# Editing a minibinder against BgtE-5889

The target is BgtE-5889 from Blumeria graminis.

Target sequence: MRSANLASLSLFFGFLILESAADYVCSGGTRIPDNDVEARANQIYSRGVSLNASRTPGQDRVEDIEFDGDADSGDLAFTGDFYPQITSSGTYKITVDYPSKKILLLETTVFVGGNIVVNCKKH

Starting binder sequence: QFPFFNFKGLNREDYYRFLDVYRYYKRNLERGDDNGDIRIEVKGDKRKRRPLSREDAEEFFRSVFRYFERNYYEYFREDQ

Modelled complex:
């Protein structure tokens, strides 16, 4: 009666691991696929590099990209808006490191009495 | 201690949005994570986007819950 369950359990376990390892988890239980975050992060990086070429050092925003730091200091990051397809609600931002392209932050803002900015966690 | 957070602007609907933030914070602490990297945006000052210390986060949540307790108690008294 239970001999076939071992094969089924292995397949089920594999699916669960893949789903859990591929998401960012945000306030309110929202889960955003890792691929969506990475795709937008690449767009933000490419725009950040392009806009930085005409940016005045210390200027903190050019068009739709917010800048933190300068390339000379070795401490430069680009922040842009993110509109995940999984949800049409909420305000999200991604911060990406230059030149590593590492995603430093995925943030959401909760509008309650003020703007409470909460980091999402990669799981 | 949180000068750009408008406690007087909070209403009953805001309570549930705040609860979601608080539950997320507690879940992160229970998992052994830090304070959930909560920041209060300060107009024109990007340096204030750094995470609150655990001490500051606890004080923030305590202040907001105390406000709701005081204001909701008054409203519920009128409804009884």
């Amino acid at each position: 009666m239970r001999s076939a369950n071992l094969a089924s359990l292995s397949l089920f376990f594999g699916f669960l691991i893949l789903e859990s390892a591929a998401d960012y988890v945000c306030s309110g239980g929202t889960r955003i696929p890792d691929n969506d975050v990475e795709a937008r992060a690449n767009q933000i990086y490419s725009r950040g590099v392009s806009l930085n070429a005409s940016r005045t050092p210390g200027q903190d925003r050019v068009e739709d990209i917010e800048f933190d730091g300068d390339a000379d200091s070795g401490d430069l990051a680009f922040t842009g808006d993110f509109y995940p397809q999984i949800t049409s609600s909420g305000t999200y931002k991604i911060t990406v490191d230059y030149p590593s392209k590492k995603i430093l932050l995925l943030e959401t803002t909760v509008f309650v009495g003020g703007n409470i900015v909460v980091n999402c966690k990669k799981h | 201690q949180f000068p750009f957070f408008n406690f007087k602007g909070l209403n009953r609907e805001d309570y549930y949005r705040f609860l979601d933030v608080y539950r997320y914070y507690k879940r992160n602490l229970e998992r052994g994570d830090d304070n959930g990297d909560i920041r209060i945006e300060v107009k024109g000052d990007k340096r204030k986007r750094r995470p609150l210390s655990r001490e500051d986060a606890e004080e923030f949540f305590r202040s907001v819950f105390r406000y709701f307790e005081r204001n909701y108690y008054e409203y519920f008294r009128e409804d009884q």

All structures here are computed models, and every binding outcome is a prediction drawn from them, not a measurement.

## The first helix and the binder's strand region

Q: The starting design is the first reference, the best design so far against which an edit is judged. Its Asp20, in the first helix, rests against target Gly28. What follows from changing aspartate 20 to phenylalanine?

A: The variant is predicted to bind more weakly, and the reference stays. The model cannot place it reliably, so its contacts are unknown. A bulky ring may fit poorly so near the target backbone.

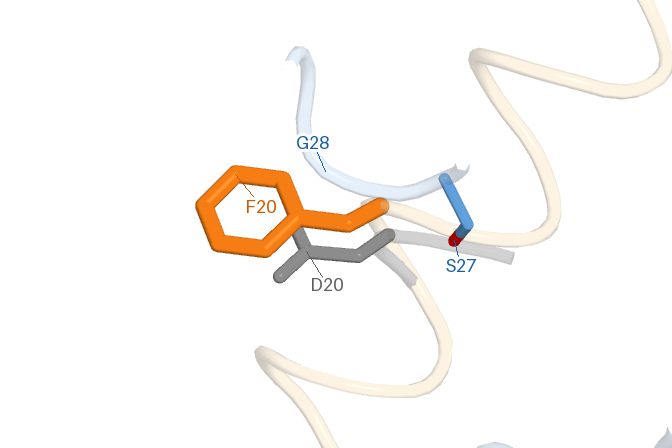
Aspartate 20 to phenylalanine, with the old side chain in gray, the new one in orange, and target Ser27 and Gly28 in blue. Throughout, dashed lines are the polar contacts of just the one model drawn; some don't hold up in repeat predictions, and the text doesn't count them.

Q: Binder Lys46, in a loop, forms a salt bridge with target Glu66. How does the edit of lysine 46 to arginine fare?

A: Predicted binding is about the same, and the edit is not kept. Arginine preserves the bridge and touches target Lys93, while binder Arg47 meets target Asp60. Repulsion from the positive Lys93 may offset the added contact.

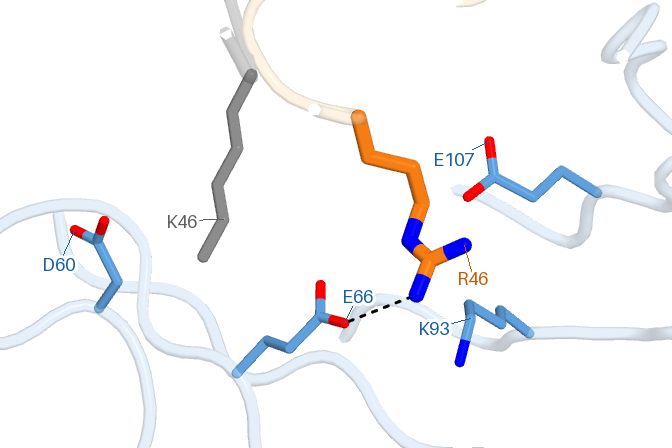
Lysine 46 to arginine, with target Asp60, Glu66, Lys93 and Glu107.

Q: In the binder's strand, Arg39 forms a salt bridge with target Glu107, hydrogen-bonds to target Asn119, and both touches and pairs backbones with target Val117. What does changing arginine 39 to glutamine do?

A: The predicted effect is neutral, so arginine stays. Glutamine retains only the backbone bond, while binder Arg17 and Phe18 gain contact with target Val110 and Val112, respectively. The salt bridge seems dispensable here.

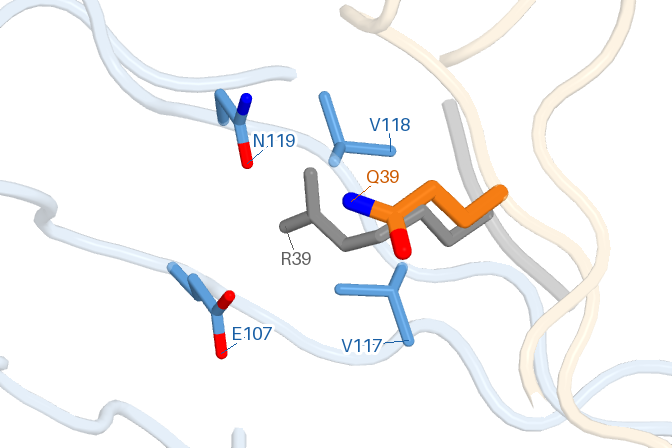
Arginine 39 to glutamine, with target Glu107, Val117, Val118 and Asn119.

Q: Binder Gly36, in the loop before the strand, only grazes target Asn119. What comes of changing glycine 36 to arginine?

A: Predicted binding hardly moves, and glycine remains. Binder Phe18 gains contact with target Val112, but the arginine finds no lasting partner, which probably explains why its length and charge add nothing.

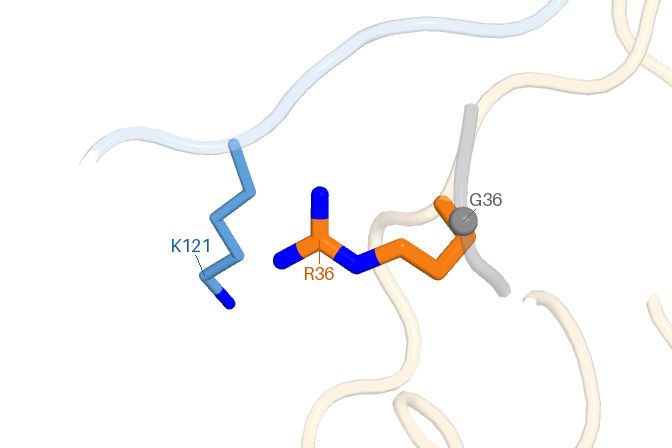
Glycine 36 to arginine, with target Lys121.

## The binder's opening loop and first helix

Q: Binder Phe4 brushes target Gly113, and binder Asp14 lies against target Val112. What happens when one round changes phenylalanine 4 to tryptophan and aspartate 14 to serine?

A: The pair is predicted to bind much like the reference, and neither edit is kept. Trp4 has no stable contact, and Ser14 still meets Val112. Binder Arg17 reaches target Val110 and the backbone of target Phe111, and binder Phe18 meets Val112, without net benefit. The effects of the two edits cannot be separated.

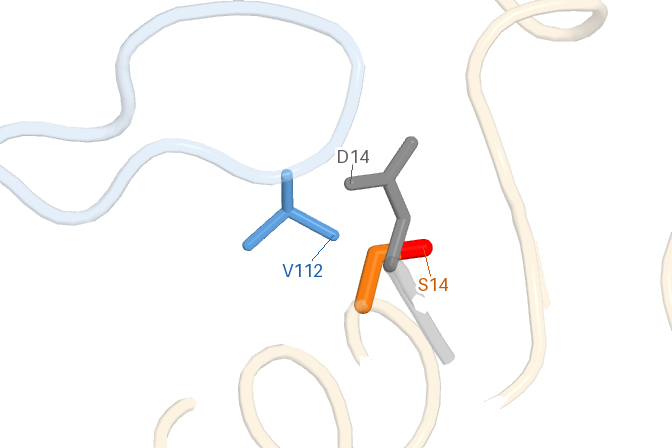
Aspartate 14 to serine, with target Val112.

Q: Binder Phe4 has only that glancing contact with target Gly113. What is the effect of changing phenylalanine 4 to glycine?

A: The design is predicted to bind more tightly and becomes the reference. Gly4 merely skims target Gly113, Gly114 and Asn115. Elsewhere, binder Asn28 meets target Lys121 and binder Ile40 meets target Ile116, while hydrogen bonds from binder Arg31 to target His123 and binder Arg39 to target Asn119 disappear. Removing a largely idle ring, or freeing the backbone, may let the binder settle better.

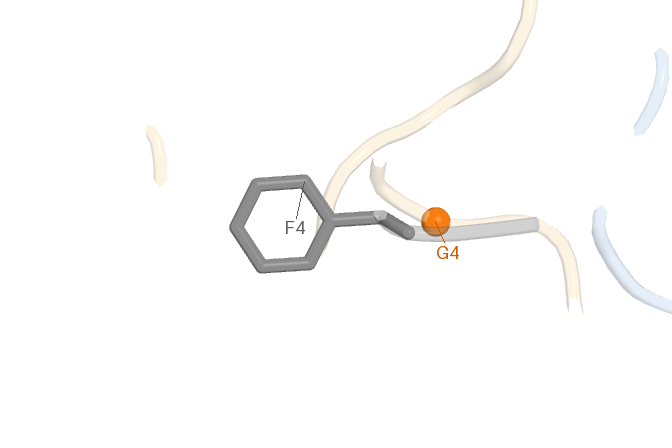
Phenylalanine 4 to glycine, with no target residue near enough to draw.

Q: Binder Arg23 sits in the first helix with no lasting target contact. Does reversing its charge, by changing arginine 23 to glutamate, matter?

A: No real change in binding is predicted, and the reference stands. Glutamate also stays clear of the target, so the charge here probably counts for little.

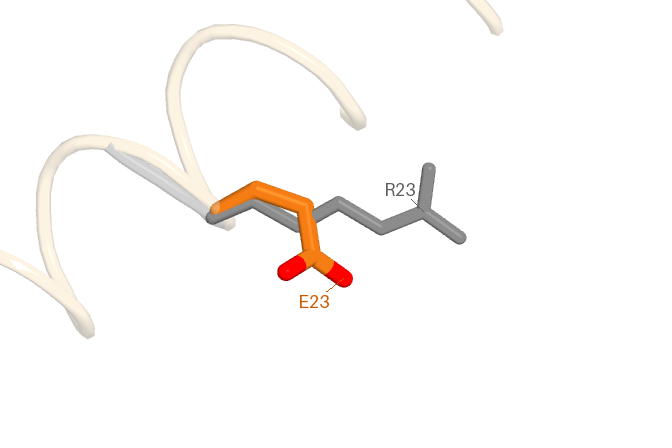
Arginine 23 to glutamate, with no target residue within drawing range.

## Along the target strand from Asn115 to Asn119

Q: Binder Asp37 pairs backbones with target Asn119, touches both it and target Lys121, and forms a salt bridge with that lysine. What results from changing aspartate 37 to valine?

A: The edit is predicted to stabilize the complex and is carried forward. Val37 keeps only the backbone bond, and binder Gly36 adds a hydrogen bond from its backbone to Asn119. Binder Asn28 and Ile38 lose contact with target Lys121 and Val118, respectively. Perhaps stripping water from the aspartate costs more than its salt bridge returns.

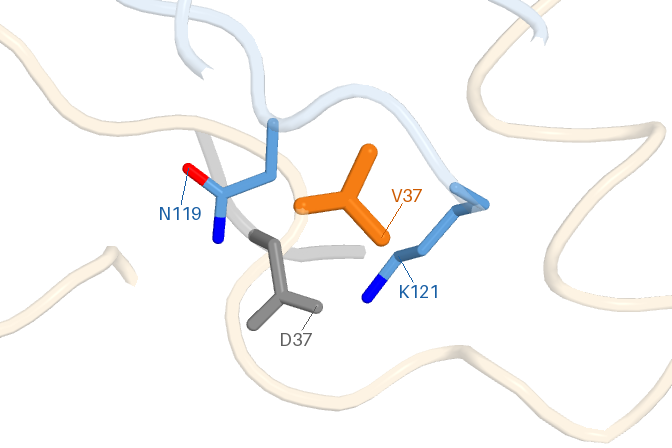
Aspartate 37 to valine, with target Asn119 and Lys121.

Q: Binder Arg39 still bridges to target Glu107 and lies against target Val117, with their backbones paired. How does changing arginine 39 to leucine turn out?

A: The predicted effect is strongly negative, and arginine stays. Leucine keeps both Val117 interactions but loses the bridge. Among other shifts, binder Glu41 loses a hydrogen bond to target Asn115, and binder Phe18 leaves target Val112. Since glutamine is tolerated without the bridge in the starting design, the likelier problem is a nonpolar side chain beside the charged Glu107.

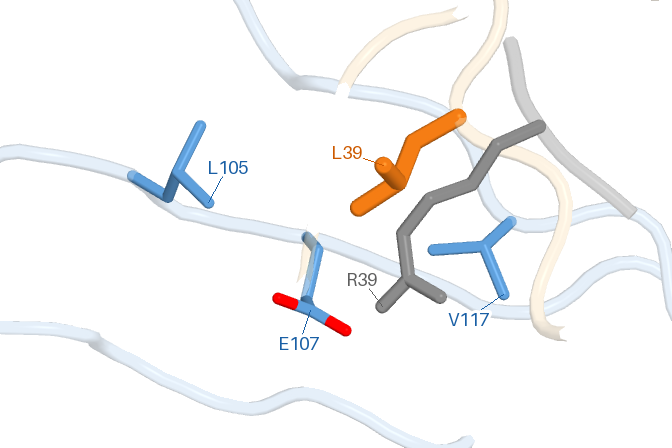
Arginine 39 to leucine, with target Leu105, Glu107 and Val117.

Q: Binder Val37 holds target Asn119 through a backbone hydrogen bond. What does the edit of valine 37 to isoleucine bring?

A: Predicted binding is essentially unchanged, so the reference keeps valine. Isoleucine makes the same bond, and its extra carbon apparently finds nothing to touch.

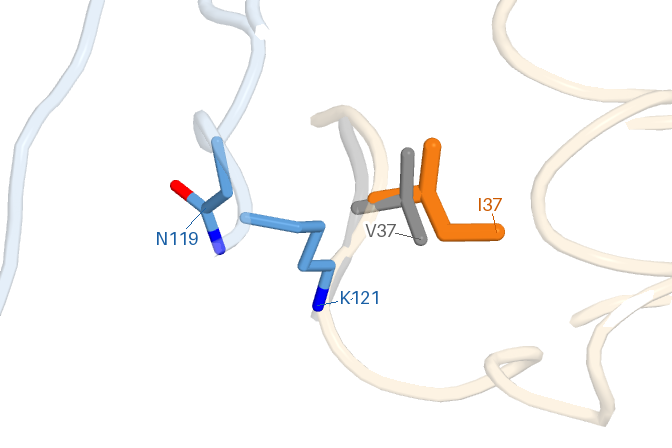
Valine 37 to isoleucine, with target Asn119 and Lys121.

## Around target Val112 and Ile116

Q: Binder Phe5, in the opening loop, lies against target Gly113 and Ile116. What happens on changing phenylalanine 5 to leucine?

A: The variant is predicted to bind far more weakly and is dropped. Leu5 touches target Gly114 instead. Binder Asp14 and Arg17 leave target Val112 as binder Leu10 moves onto it, and new polar links from binder Arg39 and Arg47 do not compensate. The broad ring probably spans Gly113 and Ile116 in a way leucine cannot.

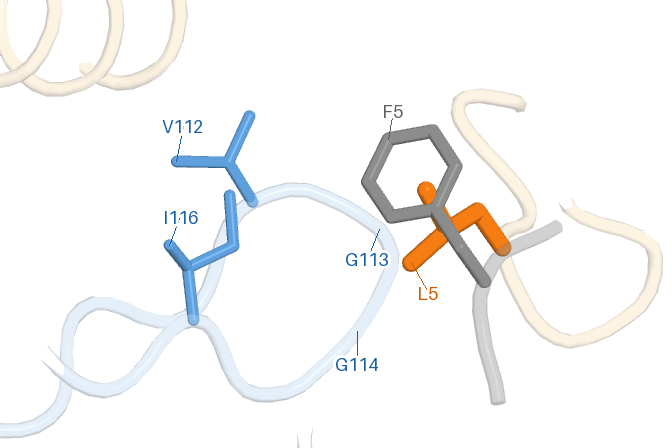
Phenylalanine 5 to leucine, with target Val112, Gly113, Gly114 and Ile116.

Q: Like Phe5, the binder's strand residue Ile40 contacts target Ile116. What if phenylalanine 5 to leucine is combined with isoleucine 40 to leucine?

A: Together they are predicted to destabilize the complex greatly, and neither is kept. Leu40 maintains the Ile116 contact, while Leu5 again shifts to target Gly114. Binder Phe7 and Leu10 replace Asp14 and Arg17 against target Val112. The previous round suggests that losing the ring is enough to explain the result.

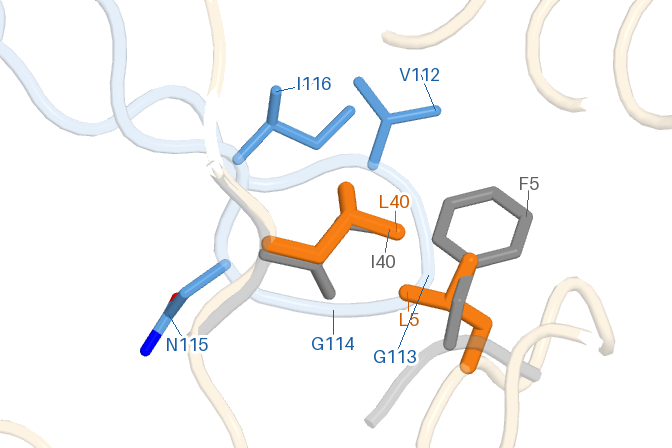
Phenylalanine 5 to leucine and isoleucine 40 to leucine, with target Val112 through Ile116.

Q: Binder Phe60 reaches target Ile116 from the second helix. What is the outcome of changing phenylalanine 60 to asparagine?

A: Much weaker binding is predicted, so phenylalanine remains. Asn60 makes no persistent target contact. Binder Ile40 also loses Ile116, and binder Gly36 loses its bond to target Asn119, while contacts around target Val112 rearrange. A small polar side chain likely disrupts the hydrophobic cluster covering Ile116.

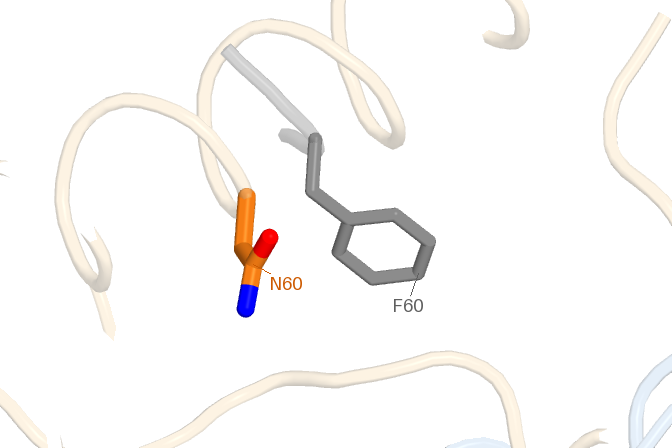
Phenylalanine 60 to asparagine, with the old binder overlaid on the new pose and no target residue close enough to draw.

## The binder loop near target Lys121, and other sites

Q: The backbone of binder Val37 bonds to that of target Asn119. How does changing valine 37 to lysine fare?

A: The predicted effect is negligible, and valine stays. Lys37 loses the bond and only grazes target Val117 and Val118. Binder Asn35 now touches target Asn119 and Lys121, perhaps offsetting this and contacts lost by binder Tyr24, Gly36 and Phe60. Because lysine does about as well as valine, the earlier gain here may owe more to removing aspartate than to adding a hydrophobic group.

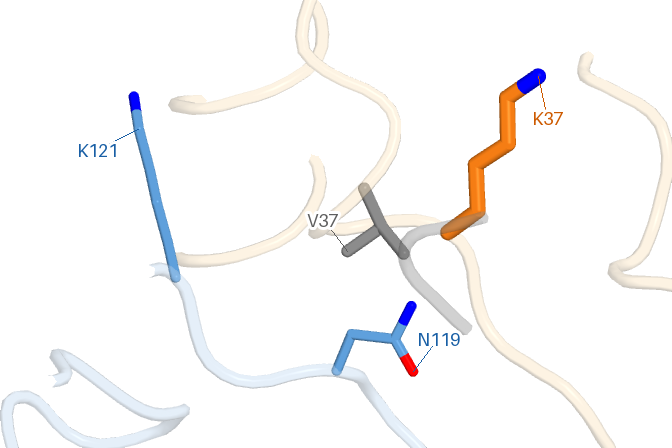
Valine 37 to lysine, with target Asn119 and Lys121.

Q: In the same loop, binder Asp33 makes faint contact with target Lys121. What follows from changing aspartate 33 to proline?

A: This edit is predicted to destabilize the complex and is discarded. Pro33 has no steady partner on the target. The contacts explain little, though proline's rigid backbone may distort the loop.

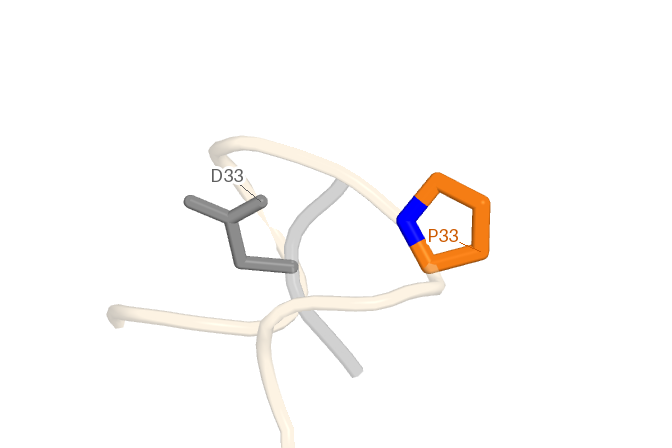
Aspartate 33 to proline, with the old binder superimposed on the new pose and no target residue near enough to show.

Q: Binder Asp14 rests on target Val112, and binder Val37 pairs backbones with target Asn119. What comes of changing aspartate 14 to alanine along with valine 37 to isoleucine?

A: The predicted effect is positive, and both edits enter the reference. Ile37 keeps the backbone bond, while Ala14 only brushes Val112. Binder Phe5 and Leu10 close onto Val112, and binder Arg17 moves from there to target Val110. Isoleucine alone is neutral, which points to alanine, by itself or in combination. Removing a polar group may let hydrophobic neighbors gather around Val112.

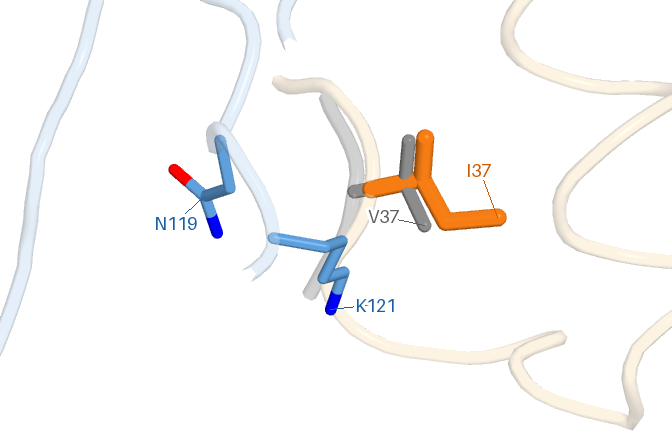
Valine 37 to isoleucine, one of the paired edits, with target Asn119 and Lys121.

Q: Binder Arg47, in the loop after the strand, has no consistent target contact. What does changing arginine 47 to lysine do?

A: Predicted binding stays level, and arginine is retained. Lysine keeps the charge and likewise finds no partner, so the interface probably feels little difference.

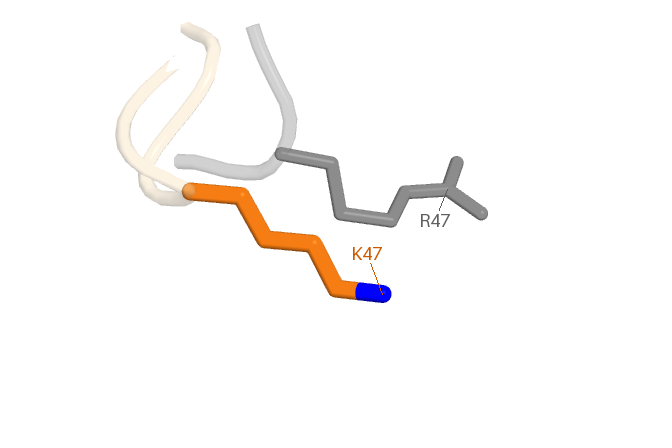
Arginine 47 to lysine, with no target residue close enough to appear.

## The whole interface

The best design overall carries phenylalanine 4 to glycine, aspartate 14 to alanine, and aspartate 37 to isoleucine by way of valine. It is predicted to bind far more tightly than the starting design.

Best binder sequence: QFPGFNFKGLNREAYYRFLDVYRYYKRNLERGDDNGIIRIEVKGDKRKRRPLSREDAEEFFRSVFRYFERNYYEYFREDQ

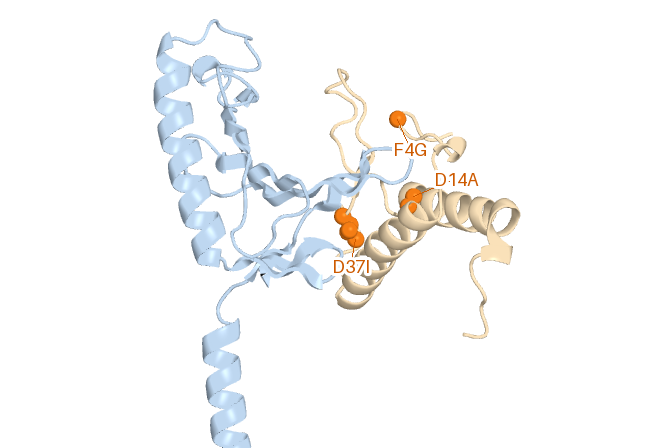
The whole final complex, with the target in pale blue, the binder in pale orange, and side chains that differ from the start as orange spheres.

The predictions favor hydrophobic cover for target Val112 and Ile116. Binder Phe5 and Phe60 appear central, and the models favor keeping both rings. Binder Leu10, Phe18 and Ile40 complete the patch.

In the model, binder Ile37, Arg39 and Glu41 pair backbones with target Asn119, Val117 and Asn115, respectively. Position 39 suits a long polar side chain such as arginine or glutamine, while position 37 accepts valine, isoleucine or lysine. Binder Tyr24 lies across target Val25, Cys26, Ser27 and Val118 and hydrogen-bonds to the target backbone, though no round tests it.

The predictions also favor glycine at binder position 4 and, at least alongside Ile37, alanine at 14. They disfavor aspartate at 37 despite its salt bridge, phenylalanine at 20 and proline at 33, and most strongly leucine at 5 or 39 and asparagine at 60.